A minibinder against an RNA-binding protein from Planctomycetota

We start with a helical minibinder of 94 residues, lying across its target, an RNA-binding protein from Planctomycetota.

Here is the target: MAGKMKSMSEILGELVPKLRPKGSKTQQRLWEAWKDAIGREKAGYTKISAFRKGTLHVEVESPAMLQEITGMNKTRIKEAMTGKLKGVFLADIRLKLAKD

And here is the starting design: SEIEKKIKKLSKDSSIEDIKEIILLIIKAGFKSSEKLAKYITLLYKTAKKSSLLMYNAMKALEELKKEEPEEIKKDVELLIDFFYELQDKMFNN

Predicted structure:
Amino acid sequence: MAGKMKSMSEILGELVPKLRPKGSKTQQRLWEAWKDAIGREKAGYTKISAFRKGTLHVEVESPAMLQEITGMNKTRIKEAMTGKLKGVFLADIRLKLAKD
Amino acid sequence: SEIEKKIKKLSKDSSIEDIKEIILLIIKAGFKSSEKLAKYITLLYKTAKKSSLLMYNAMKALEELKKEEPEEIKKDVELLIDFFYELQDKMFNN
Repeated sequence: MAGKMKSMSEILGELVPKLRPKGSKTQQRLWEAWKDAIGREKAGYTKISAFRKGTLHVEVESPAMLQEITGMNKTRIKEAMTGKLKGVFLADIRLKLAKD
Repeated sequence: SEIEKKIKKLSKDSSIEDIKEIILLIIKAGFKSSEKLAKYITLLYKTAKKSSLLMYNAMKALEELKKEEPEEIKKDVELLIDFFYELQDKMFNN
């Protein structure tokens, strides 16, 4: 009875596989939320390259479009996306020019 | 239990301070019982997952606790932050 305590790290390690999300259309939902937040026309010049640790990474096709989207209110975009993405923590959006 | 009731009452309208209090209660309960720790963390995650605003506020609460709490608590808070990010990352990057 005594001595069977597990650390926080051990408990969390056991919980990850039990709570691991199963496949879904989550990437499609992320894309739709992004498109709705910035507008269909601007979204057509963008591609979501990653979503990690709460940061949405977006590649933009041209310097002119990158400047336009950078000038938009990021707080408002984050709030709009959070409203459409249940259970998802969106902390930041990072934009960069597409390499290809 | 009282902690379970507090977790279940969390909503998009819960303040950051209320969420911080509940997280501290969970961590402290874990000092005495691994079973309760696992149960409360599971309940917290499942509750927060159902509301994007609650999830956002829970992460903000964790970040504030990370800055405010002494090392013993801070380490557990950092593990919880990593845990929530790991579960979210697996939704999108697999």

The binder's third and fifth helices cover a hydrophobic helical stretch of the target: M8, I11, L12, L15, V16 and L19. Its fourth and fifth helices meet target F89, and its tail reaches a patch around target L30 and F51.

Every structure and binding effect we discuss is a model's prediction, with no experiment behind it. Each trial alters the best design so far, which we call the template. Swapped positions are always the binder's, and the residues they touch are the target's.

Trial 1. We swap I to V at position 41, S to T at 51, L to F at 80 and F to W at 83. I41, L80 and F83 surround L12, while S51 grazes G87. Relative to the template, the predicted interaction is weaker. V41 and F80 have no steady contact, and W83 trades L15 and V16 for M8, so the hydrophobic fit probably suffers.

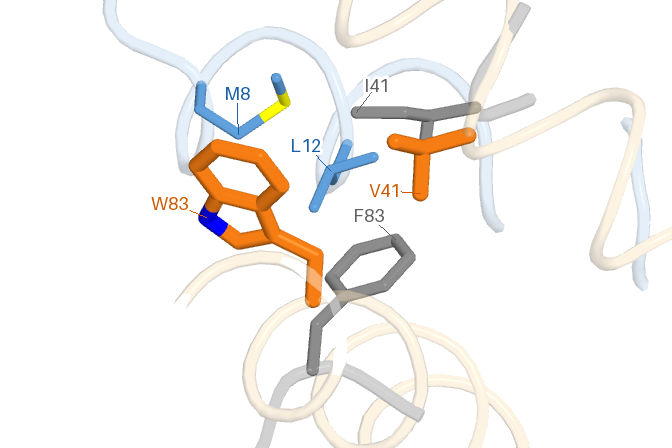
F to W at 83 and I to V at 41 near target M8 and L12, old binder overlaid on the new pose, with old side chains gray, new ones orange and target residues blue. In every panel, a dashed line is a polar contact in that particular model; the discussion ignores those that don't recur across predictions.

Trial 2. Next is L to G at position 54, a fourth-helix residue without lasting target contact. Once this is made, the binder is expected to grip more tightly, and we carry it forward. G54 makes no steady contact either, and binder S52 loses two hydrogen bonds, so the contacts don't explain the gain.

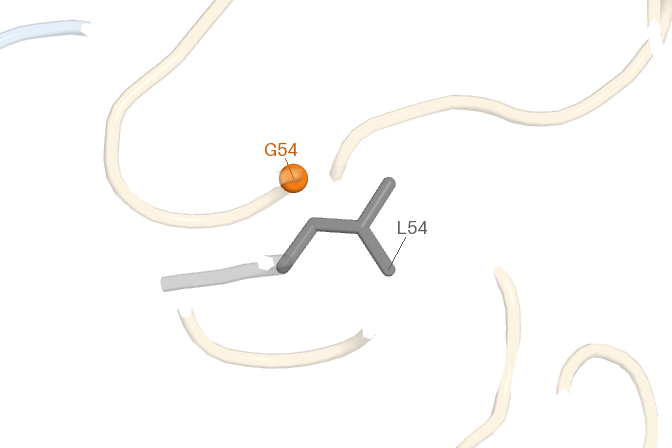
L to G at 54, with no target residue near enough to draw.

Trial 3. We take I to V at position 27, L to K at 79, Y to F at 85 and D to P at 89. I27 and L79 lie by M8, Y85 touches K53, G54 and F89, and D89 hydrogen-bonds to the K53 backbone. The computed change in binding is a large decrease. P89 moves to T26 and V88, giving up that bond, and F85 loses G54. Either loss may contribute.

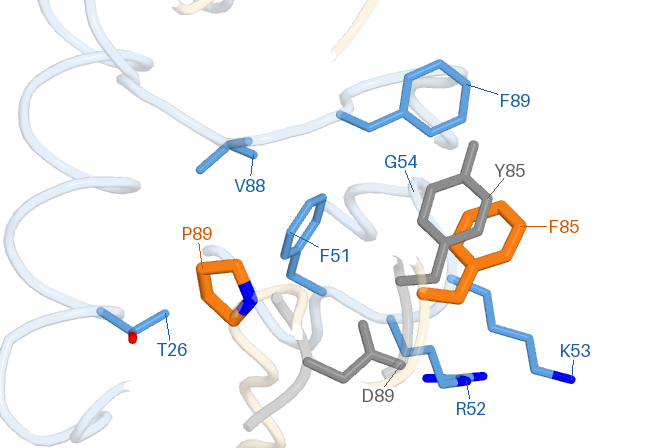
Y to F at 85 and D to P at 89, with target T26, K53, V88 and F89.

Trial 4. Now come K to G at position 46, M to N at 59, D to E at 76 and Y to N at 85. K46 skims L19, D76 meets M8, and M59 and Y85 share F89. Predicted affinity stands far below the template's. N85 keeps only K53, and although N59 still touches F89, a polar amide probably covers that ring poorly.

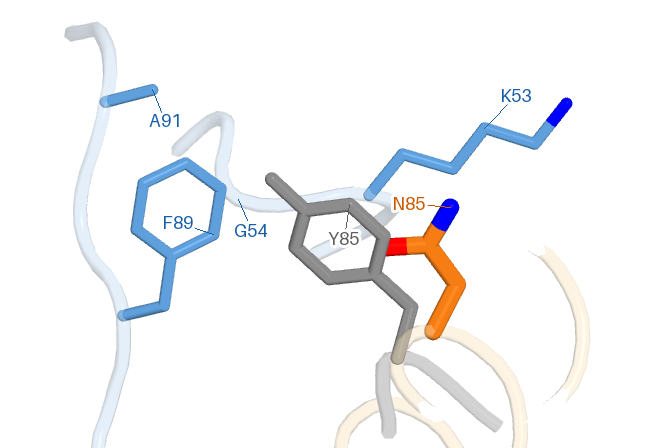
Y to N at 85, with target K53, G54 and F89.

Trial 5. We try D to E at position 76 alone, where the fifth helix meets M8. The modelled binder ends up binding about as well as before, and the template stays. The longer acid keeps the same contact, suggesting that the previous loss comes from the other swaps.

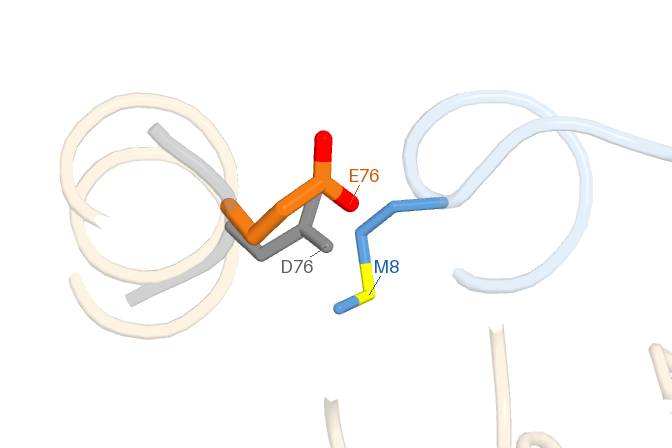
D to E at 76, beside target M8.

Trial 6. We swap I to D at position 27, L to E at 37, I to W at 41 and F to K at 92. The first three border M8; F92 rests against T26, L30, F51 and V88. With these in place, the target is predicted to be engaged far worse. No reliable pose emerges, though charges facing hydrophobic surfaces are a plausible cause.

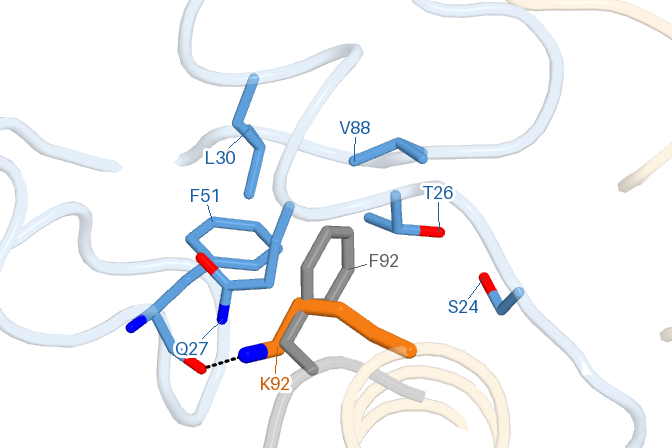
F to K at 92, with target T26, L30, F51 and V88.

Trial 7. Consider F to L at position 31, K to Y at 49, Y to W at 85 and E to F at 86. F31 brushes M5, K49 brushes G87, Y85 reaches F89 and E86 meets V16. These make the modelled interaction much weaker. Yet W85 and F86 keep their partners, and Y49 gains a backbone hydrogen bond with G87, so the contacts offer little explanation.

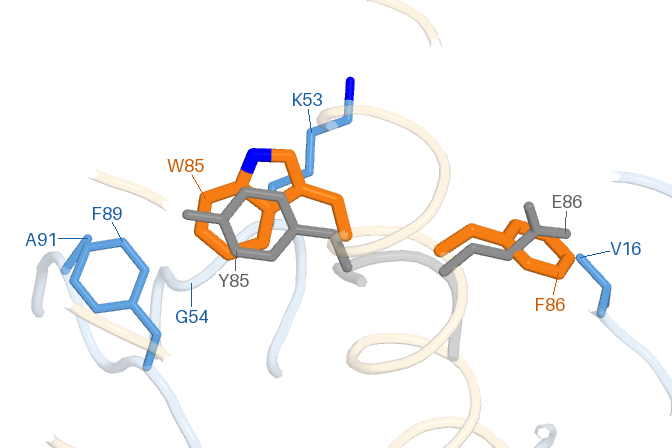
Y to W at 85 and E to F at 86, with target V16, K53 and F89.

Trial 8. We take A to L at position 38, S to K at 51, L to I at 80 and F to L at 92. A38 touches L15, S51 grazes K86, L80 meets M8 and L12, and F92 covers the L30 patch. The binder is expected to grip far more loosely. Its placement is uncertain, so crowding at 38 or repulsion from target K86 is only a guess.

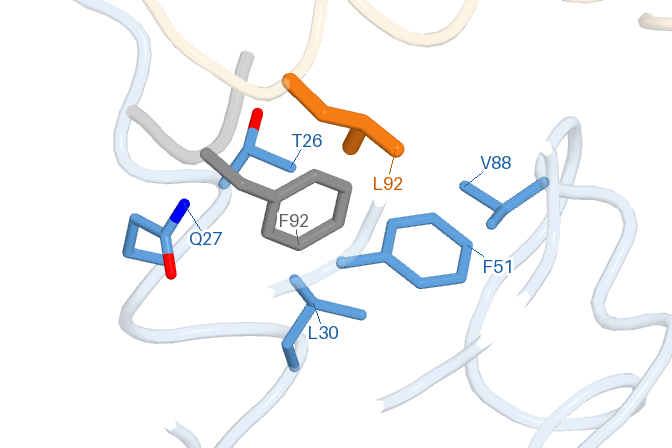
F to L at 92, with target T26, L30 and F51.

Trial 9. Here we have T to N at position 42, F to S at 92, N to W at 93 and N to D at 94. T42 and N94 hardly reach the target, while F92 and N93 both hold F51. Predicted binding shows a decrease. W93 finds Q27, I48, A50 and F51, but S92 only brushes Q27. The new packing apparently cannot repay the lost phenylalanine.

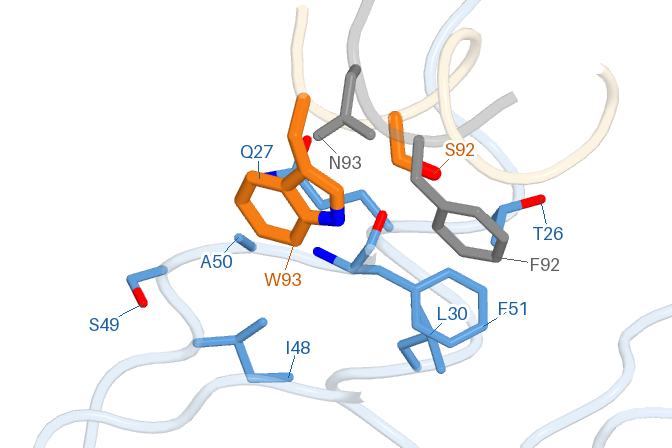
N to W at 93 and F to S at 92, with target Q27, L30, I48 and F51.

Trial 10. We try just F to M at position 92, on that same patch. Computed affinity stands about level with the template's, so we keep phenylalanine. M92 still covers T26, L30 and F51, suggesting that a flexible hydrophobic chain can stand in for the ring.

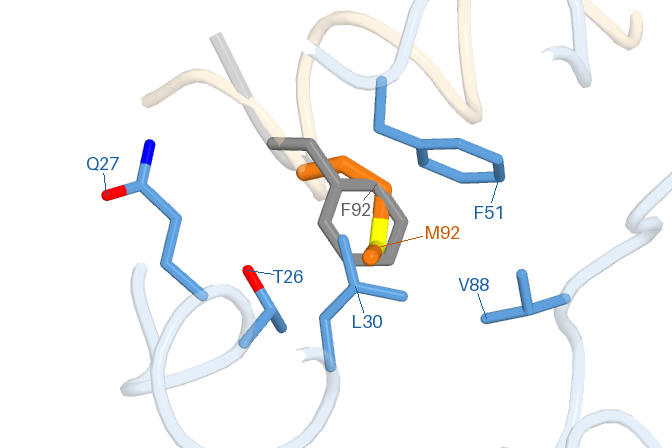
F to M at 92, with target T26, L30 and F51.

Trial 11. Now it's L to F at position 37, T to I at 42, Y to I at 56 and F to H at 92. L37 touches M8 and I11, T42 skims L15, Y56 meets F89, and F92 sits on L30. The modelled binder ends up binding far worse. The first three gain contacts, but H92 leaves the patch, and binder I41 and L80 lose M8. Those losses probably dominate.

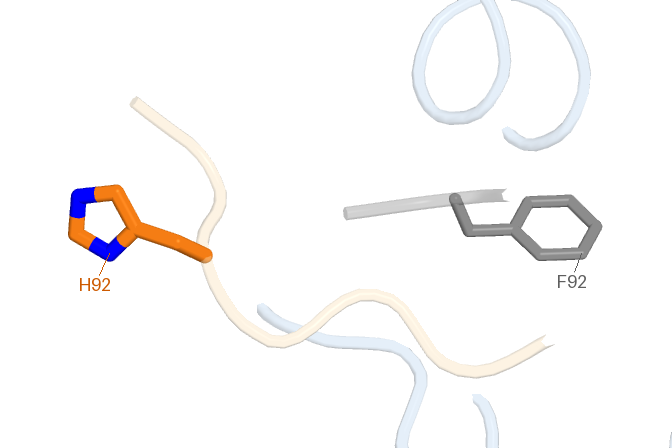
F to H at 92, old binder overlaid on the new pose, with no target residue near enough to draw.

Trial 12. We swap F to L at position 31, L to E at 79, K to P at 90 and M to Y at 91. F31 brushes M5, L79 meets M8 and S9, K90 touches V16 and R20, and M91 touches P21. With these in place, the target is predicted to be engaged better, and this becomes the template. The tail rearranges: P90 takes over T26, L30 and F51 from binder F92, while Y91 covers Q27 and the strand from I48 to F51. E79 hydrogen-bonds to the S9 backbone, and binder E86 forms a salt bridge with R20. Broader tail packing plausibly helps, though no swap is isolated.

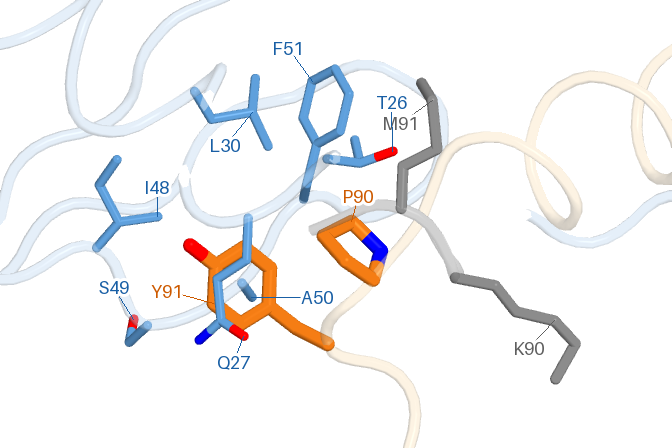
M to Y at 91 and K to P at 90 near target L30, I48 and F51, old binder overlaid on the new pose.

Trial 13. Next come S to D at position 33, S to G at 51, M to K at 59 and Y to L at 85. The serines make glancing contacts, while M59 and Y85 flank F89. Relative to the template, the predicted interaction is far weaker. Without a dependable pose, we can only suspect that lysine and the smaller leucine suit F89 poorly.

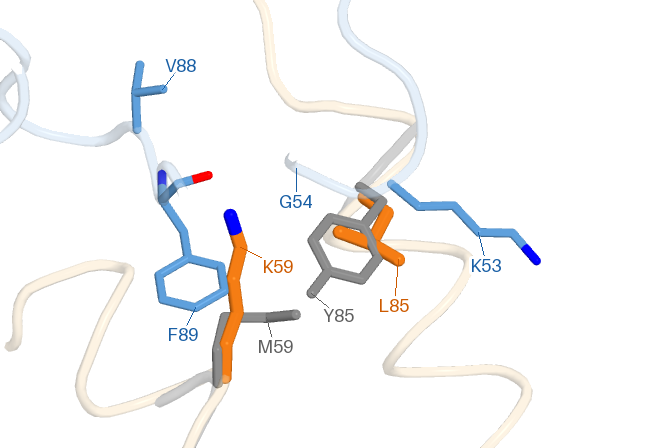
Y to L at 85 and M to K at 59, overlaid on the earlier pose, with target K53 and F89.

Trial 14. We take I to V at position 22, D to E at 76, I to E at 81 and F to M at 92. Neither isoleucine steadily touches the target; D76 meets M8, and F92 now lies against R20. The binder is expected to grip more tightly, so we keep all four. The swapped residues gain no contacts, but binder A38 meets L15 and binder D82 forms a salt bridge with K53. These may help, but binder E86 loses its bridge and L80 its packing, leaving the cause unclear.

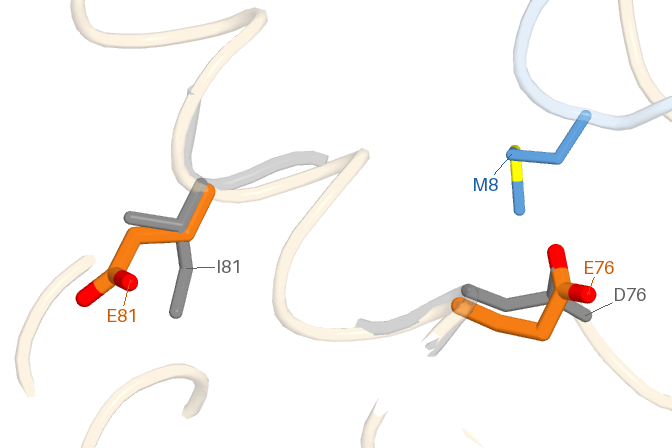
D to E at 76 and I to E at 81, with target M8.

Trial 15. Consider E to Y at position 35, S to Q at 51, Q to Y at 88 and Y to S at 91. E35 and S51 contribute little contact, Q88 hydrogen-bonds to the F89 backbone, and Y91 lies along the strand. Computed binding shows a large decrease. There is no trustworthy pose, but removing both the glutamine amide and the ring at 91 is a likely cause.

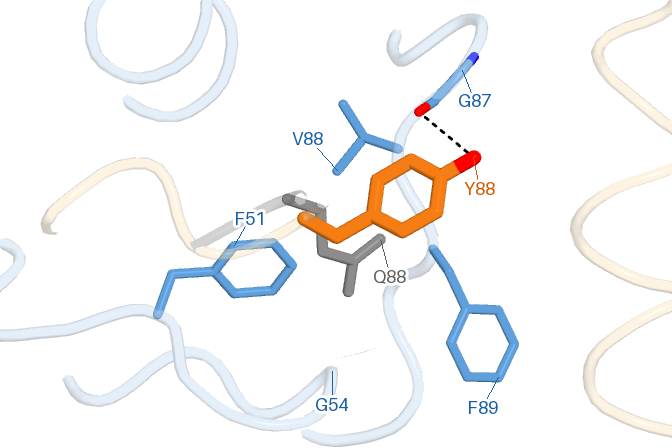
Q to Y at 88, with target F51, V88 and F89.

Trial 16. We swap S to K at position 52, M to R at 55, Y to F at 85 and P to V at 90. S52 hydrogen-bonds to the T82 backbone, M55 and Y85 touch F89, and P90 fills the L30 patch. Predicted affinity stands far below the template's. The pose shifts, K52 and V90 lose steady contact, and R55 and F85 release F89. Several anchors seem to fail together.

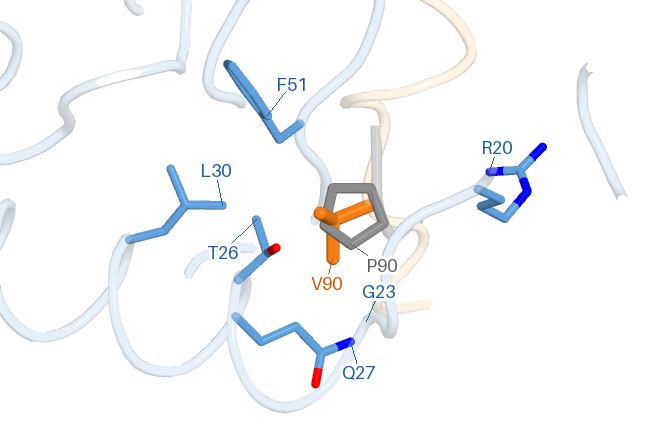
P to V at 90, with target T26, Q27, L30 and F51.

Our best design therefore comes from trial 14 and includes the swaps of trials 2 and 12. It has a confidently modelled interface and is predicted to bind far better than the start.

Here is its sequence: SEIEKKIKKLSKDSSIEDIKEVILLIIKAGLKSSEKLAKYITLLYKTAKKSSLGMYNAMKALEELKKEEPEEIKKEVEELEDFFYELQDPYMNN

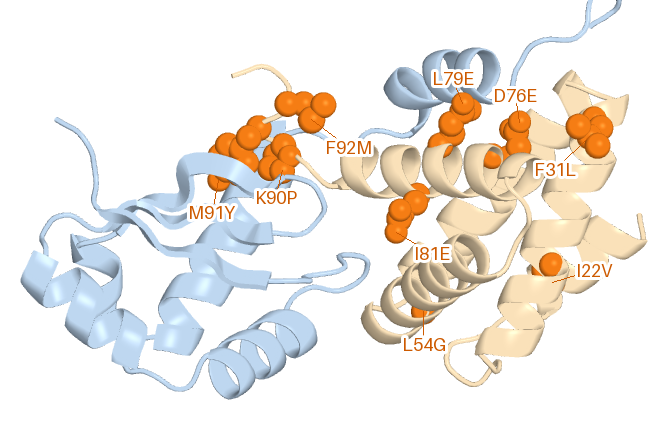
The final complex, target pale blue and binder pale orange, with side chains that differ from the start as orange spheres.

So what does this target want? Along its helical stretch from M8 to L19, the predictions favor hydrophobic cover from binder L37, A38, I41, F83 and L87. Around target F89, they favor binder M55, Y56, M59 and Y85, with polar S52 and Q88 bonding to the target's backbone. The L30 and F51 patch seems to need a nonpolar occupant: phenylalanine or methionine at binder position 92 or, in the better designs, proline at 90 with tyrosine at 91 along the strand. Binder acids at 79 and 82 suit target S9 and K53.

The predictions discourage adding charge or bulk to the central hydrophobic face, leaving the tail's patch empty, and replacing binder Y85, even with another aromatic. Those cautions all come from combined swaps, so each remains an inference.